A nanobody against cytochrome c from Hyphomicrobiales

The surface that this nanobody covered was mostly helical, dotted with glycines and alanines between longer methionines and glutamines, and bordered by a positively charged tail. The target was a cytochrome c from Hyphomicrobiales.

Target sequence: MRRFLLSLSTLAIIAGVAHAGPVEDREALMKERGRLMGELGKMAKGEVAFDAAATLAALQTLQANAEKGLDVDGLWPAGSQGDTEASPKIWEDNAGFKAESEKYKSVVDAAVASAPADVAGLQAAMGSMGQECAACHQTYRVKK

Starting nanobody, numbered sequentially rather than by an antibody scheme: EVQLVESGGGLVQAGGSLRLSCVASGIGANIDPMAWYRQPPGNERDWVATIFFFAIRYADSVKGRFTVSRDNAKNTLYLQMNSLEPEDTATYYCWDDMKNIWGQGTLVTVSS

Backbone model:
Amino acid sequence: MRRFLLSLSTLAIIAGVAHAGPVEDREALMKERGRLMGELGKMAKGEVAFDAAATLAALQTLQANAEKGLDVDGLWPAGSQGDTEASPKIWEDNAGFKAESEKYKSVVDAAVASAPADVAGLQAAMGSMGQECAACHQTYRVKK
Amino acid sequence: EVQLVESGGGLVQAGGSLRLSCVASGIGANIDPMAWYRQPPGNERDWVATIFFFAIRYADSVKGRFTVSRDNAKNTLYLQMNSLEPEDTATYYCWDDMKNIWGQGTLVTVSS
């Protein structure tokens, strides 16, 4: 009786395999974007001294993040809306959502290429990326 | 805890102006990213305007009449509403994008 083991197999299950499914994966990408935009925002607002190397590194991380976000079918497969913040519009206008994801990637690529050398350059890059963040959240995110 | 409180609503004649405020308070409170929404009587909430890391966007129906601004020292977002029309009658809400929380709303009534 005891079984707990509940026991058992639990070892591998638990170890696991905490595989992020698509929901967890897209939420992790969005959390990372928010963190990086927040770090850049502190420099852009003068709360932390501007650092060109730290700026470029954060933009390059956002670029890698944006590249992962292009896998729309893997991150937002049909049927994955559930009880999440994803709007049904993602699937009702899937081509528009993919186009917005590609537009965001291109804007981040341009931000990396601009290699901001001062606060004004950083503010300009953040404004361009912020336009796409706002456009996407306005159309494709459920507000609770 | 973070709270958002809107104010500045009231009764105004068509063609008039109002300025709404959204004050964010509590640990971790922030006014950027943030959006204004409005809910006309008997209808769904409609997007009005958003500020997102130095970017500002407006719904087509309010462009040129409404302006978003902020006062970081007071942790306050403003919505300046000019040339008001009866169709602007609604309860106006601010919404914290990062935390997905709403204020309680402020009623704007535009009479003809």

All structures and binding changes were computed, and none was checked by measurement. At the start, the nanobody's CDR2 loop lay across the helices, while CDR3 and nearby framework residues met the tail. Each mutant was built from and compared with the reference, the best design up to that point.

The first mutant was F52L+A55V+I56M, all in CDR2. Phe52 had rested on the target's Cys133, Ala134 and His137, Ala55 on its Gly127, Gly130 and Gln131, and Ile56 had only grazed that glutamine. Predicted affinity was far lower. No reliable pose emerged, so the cause was uncertain, though a branched valine may have crowded the helix.

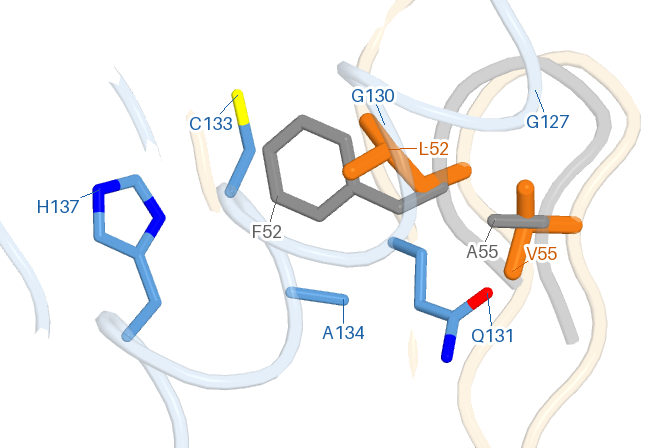
F52L and A55V near the target's Gly130 and His137, with old side chains gray, new ones orange and target residues blue. In every panel, a dashed line is a polar contact in that particular model; the text goes by what most predictions agree on, which may be fewer bonds.

M98L replaced a CDR3 methionine that lay against the target's Gly34. Predicted binding was essentially unchanged. Leucine left Gly34 and just brushed the target's Arg141, suggesting that the old contact mattered little. Methionine stayed.

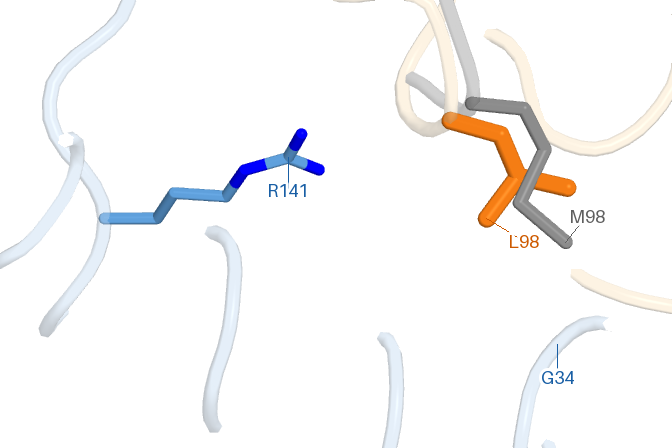
M98L with the target's Gly34 and Arg141.

F54Y added a hydroxyl to the CDR2 ring that sat on the target's Ala44, Gln123 and Met126. The modelled interaction was about as strong as before. Tyrosine kept those partners without gaining a hydrogen bond, while the nanobody's Arg57 lost touch with the target's Gln131. The mutation was not kept.

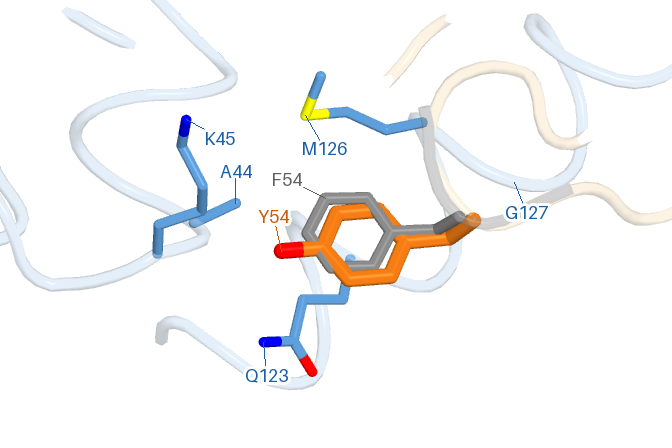
F54Y near the target's Ala44, Gln123 and Met126.

F52W+I56S+D97Y altered Phe52 beside the target's Cys133, the lightly touching Ile56, and Asp97 in CDR3. That aspartate had hydrogen-bonded to the target's His137 and held its Arg141 through both a backbone hydrogen bond and a salt bridge. The mutant was predicted to bind much more weakly. It had no dependable pose, but losing the charge pair or enlarging the ring could have been responsible.

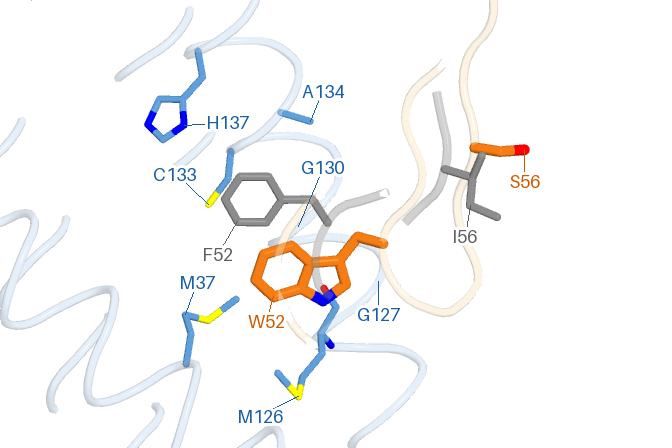
F52W and I56S with the target's Cys133, Ala134 and His137.

In F53G+I56W+D97H, the nanobody's Ile56 and Asp97 changed along with Phe53, which had covered the target's Met37 and Met126. Predicted binding was sharply reduced. The complex could not be modelled with confidence. Glycine offers no side chain to bury against methionines, and histidine no negative charge for an arginine, so either might have hurt.

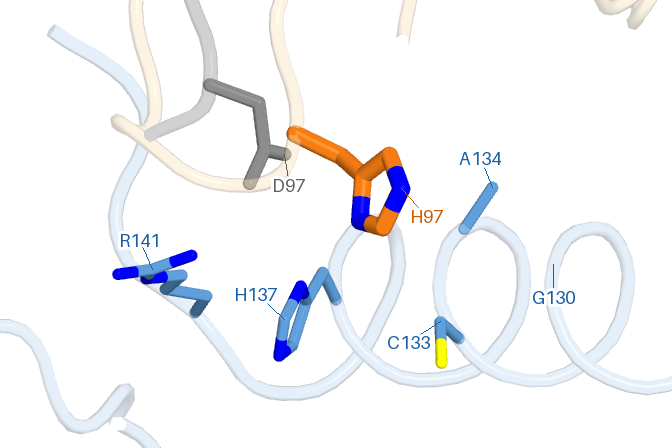
D97H beside the target's His137 and Arg141.

F53S+A55P+R57L changed Phe53 on the target's methionines, Ala55 on its glycines, and Arg57, which had leaned on its Gln131 and Ala135. Together they were expected to reduce affinity greatly. With no trustworthy pose, the lost ring and a backbone constrained by proline were only possible explanations.

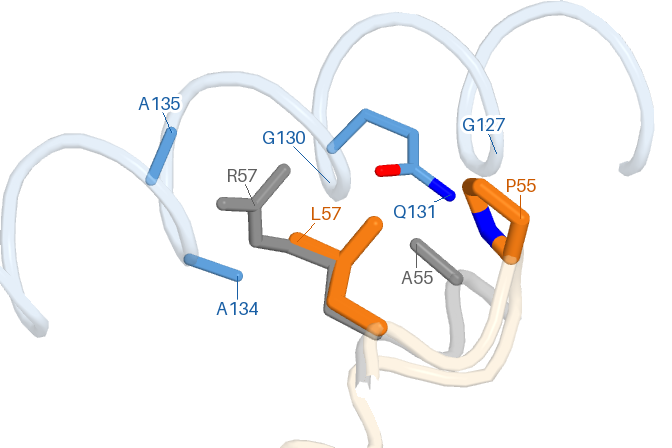
R57L and A55P, laid onto the earlier design's pose, near the target's Gly130, Gln131 and Ala135.

T50R lengthened a CDR2 threonine that had scarcely reached the target's Ala134. The modelled interaction became far weaker, and no convincing pose remained. Here a single mutation was responsible, perhaps because a long, charged side chain could not fit at the base of the loop.

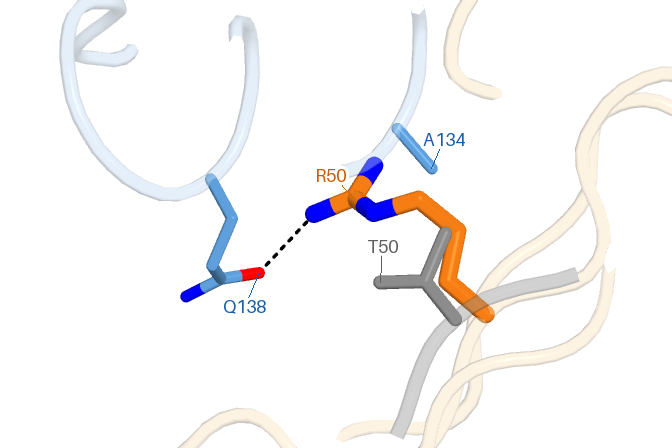
T50R near the target's Ala134 and Gln138.

P33V+I56S+R57M combined Pro33 in CDR1, which had no lasting target contact, with Ile56 and Arg57, both beside the target's Gln131. Predicted affinity was higher, and this mutant became the reference. Val33 stayed clear of the target, Ser56 still skimmed Gln131, and Met57 settled on the target's Ala134 and Ala135. The nanobody's Asp32 gained a salt bridge to the target's Lys45, while its Asp97 stopped packing against His137 but kept the hydrogen bond. Methionine plausibly suited the nonpolar alanines, and removing proline may have let CDR1 shift, but neither was tested alone.

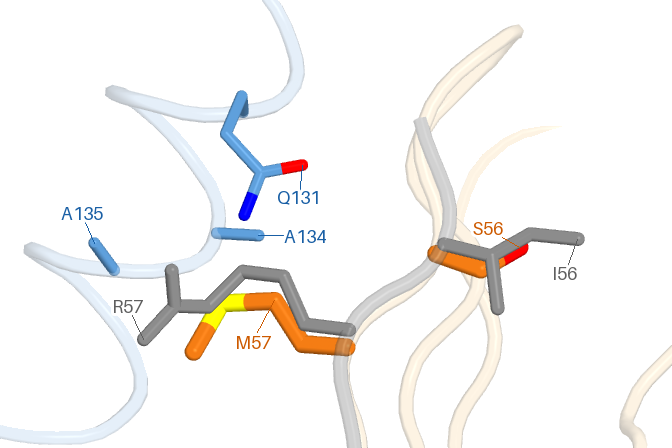
R57M and I56S with the target's Gln131, Ala134 and Ala135.

Next came I31V+F53Y+N100G. Ile31 in CDR1 had made no persistent contact, Phe53 now covered the target's Met37, Gly38, Gly41 and Met126, and Asn100 in CDR3 only brushed its Glu85 and Lys144. The mutant was predicted to bind more tightly and took over as the reference. Tyr53 kept the ring's partners except Gly38, neither Val31 nor Gly100 held the target, and the nanobody's Phe52 slipped off the target's His137. These contacts did not explain the gain.

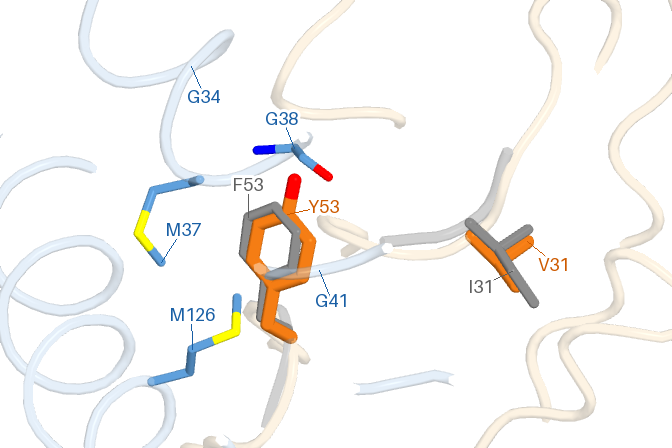
F53Y and I31V with the target's Met37, Gly38, Gly41 and Met126.

D97E extended the acid that bonded to the target's His137 and Arg141. Predicted affinity hardly moved. Glutamate preserved the hydrogen bonds and salt bridge and also packed against both residues, suggesting that the carboxylate mattered more than its reach. Aspartate was retained.

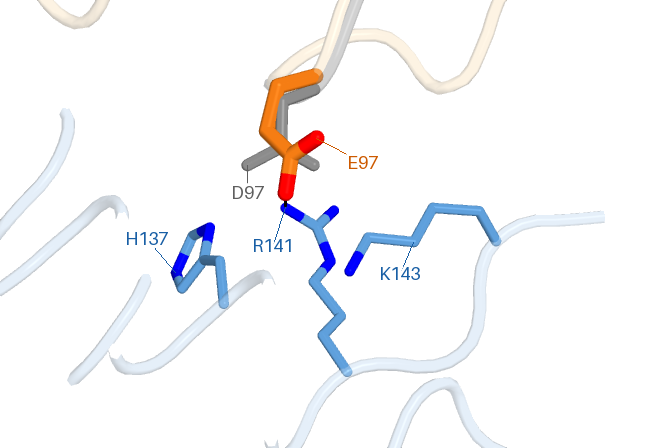
D97E with the target's His137, Arg141 and Lys143.

Y53R+A55L+S56E replaced Tyr53 on the target's methionines, Ala55 on its glycines and Ser56 at the edge of its Gln131. The modelled interaction weakened drastically. No credible pose was found, though a charge on a nonpolar patch and extra bulk against the helix were both plausible liabilities.

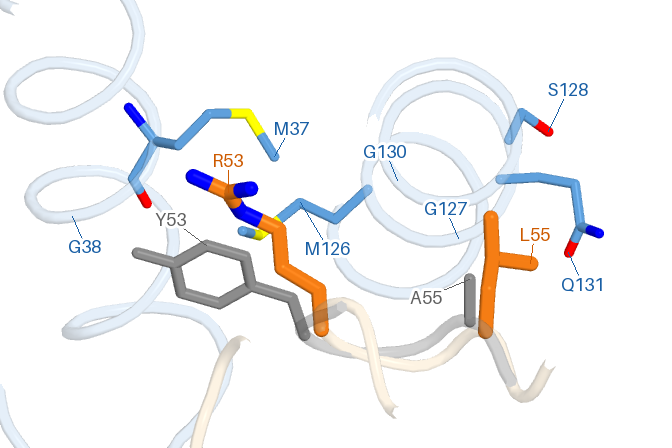
Y53R and A55L, laid onto the earlier design's pose, near the target's Met37, Met126 and Gly130.

F52E+F54Y+A55Y changed Phe52, by then on the target's Gly130, Cys133 and Ala134, Phe54 on its Ala44, Gln123 and Met126, and Ala55 on its glycines. Predicted binding was severely reduced, with no settled pose. Since Tyr54 alone had been tolerated earlier, a buried acid at 52 or a large ring at 55 seemed the likelier cause.

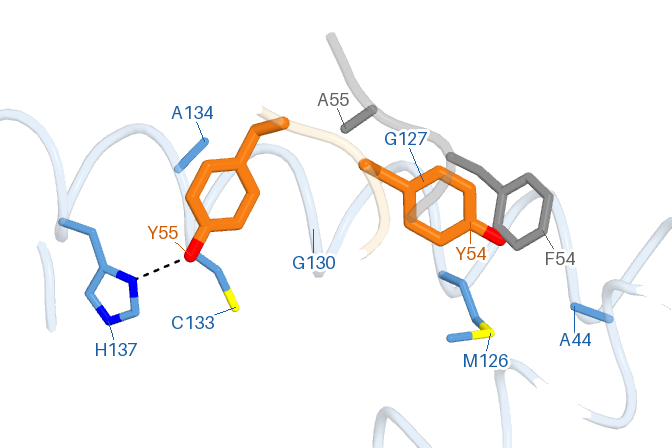
F54Y and A55Y near the target's Ala44, Met126 and Gly130.

A55Q+S56P+D97I touched both ends of the interface: Ala55 and Ser56 near the target's Gln131, and Asp97 at its His137 and Arg141. This mutant was predicted to bind far more weakly. Its placement was unreliable, so crowding, loop distortion and the missing salt bridge could not be told apart.

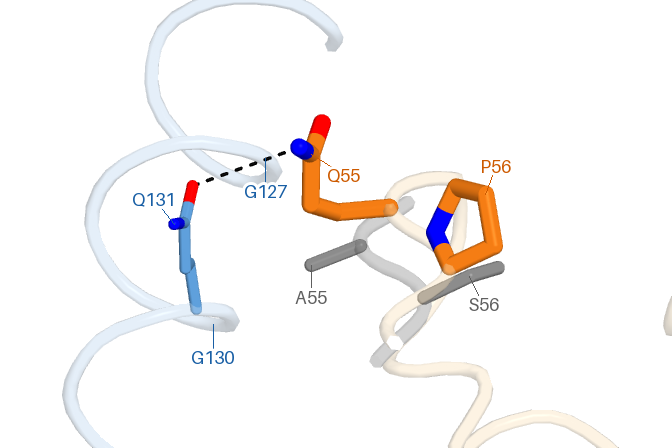
A55Q and S56P with the target's Gly127, Gly130 and Gln131.

S56G removed the small CDR2 side chain that skimmed the target's Gln131. Predicted affinity was lower, and Ser56 stayed. Glycine made no steady contact, but so faint a touch seemed little to lose, and a more flexible loop may have been the real cost.

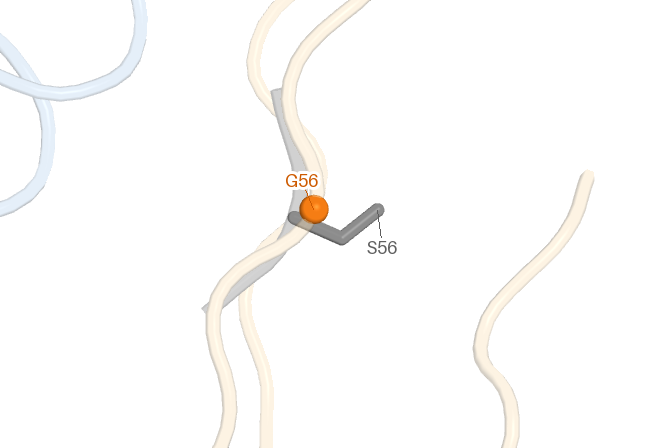
S56G, with no target residue close enough to be drawn.

F54Y was then made in the current reference, where Phe54 still lay on the target's Ala44, Gln123 and Met126. This time it was expected to enhance affinity, and it was kept. Tyrosine held the same partners and added a hydrogen bond to the backbone of Ala44. The nanobody's Phe52 regained the target's His137, and its framework Asn72 met the target's Lys45. The intervening mutations may have positioned the ring so that its hydroxyl could find a partner.

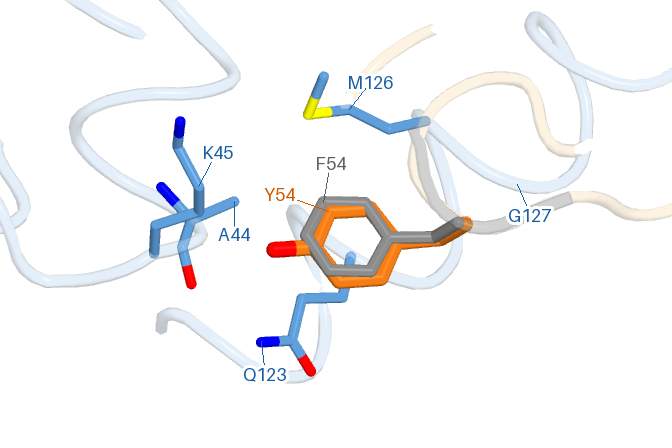
F54Y with the target's Ala44, Lys45, Gln123 and Met126.

D32E+Y53V+W95D altered Asp32, paired with the target's Lys45, Trp95 in CDR3, resting on its Lys143, and Tyr53, which covered its methionines and now also hydrogen-bonded to its Gly38 backbone. Predicted affinity fell steeply. No pose was secure, but removing both aromatic rings probably cost considerable packing.

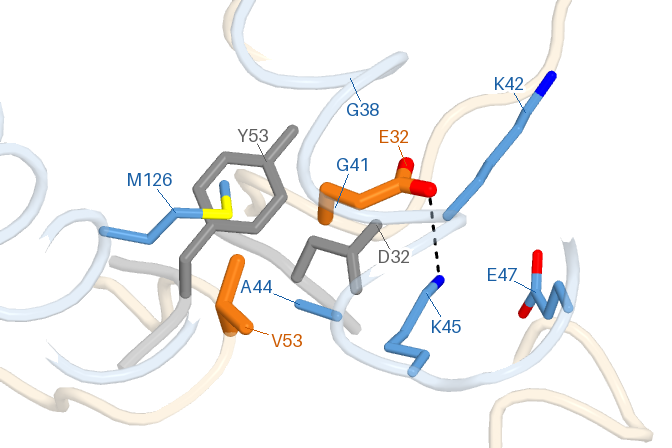
Y53V and D32E near the target's Gly38, Lys45 and Met126.

The best design overall therefore carried I31V+P33V+F53Y+F54Y+I56S+R57M+N100G. It had a confidently modelled interface and was predicted to bind much more tightly than the starting nanobody.

Final sequence: EVQLVESGGGLVQAGGSLRLSCVASGIGANVDVMAWYRQPPGNERDWVATIFYYASMYADSVKGRFTVSRDNAKNTLYLQMNSLEPEDTATYYCWDDMKGIWGQGTLVTVSS

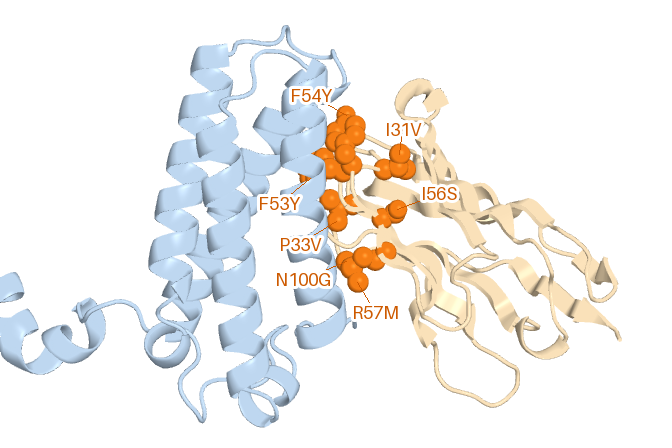
The final complex, with the target pale blue, the nanobody pale orange and side chains differing from the start as orange spheres.

For this target, the predictions favored aromatic rings at nanobody positions 52 to 54, lying over the target's glycines, alanines and methionines, with tyrosines at 53 and 54 able to bond to exposed backbone. They favored a small alanine at 55, serine over glycine at 56, and methionine at 57 in its accompanying set of mutations. Around this core, Asp32 and either acid at 97 answered the target's Lys45 and Arg141, while the nanobody's Tyr37, Trp95 and Trp102 held the target's lysine-rich tail. The predictions argued directly against arginine at 50. They also disfavored replacing Phe52, enlarging Ala55, removing the ring at 53 or losing the acid at 97, although those warnings came only from combined mutations.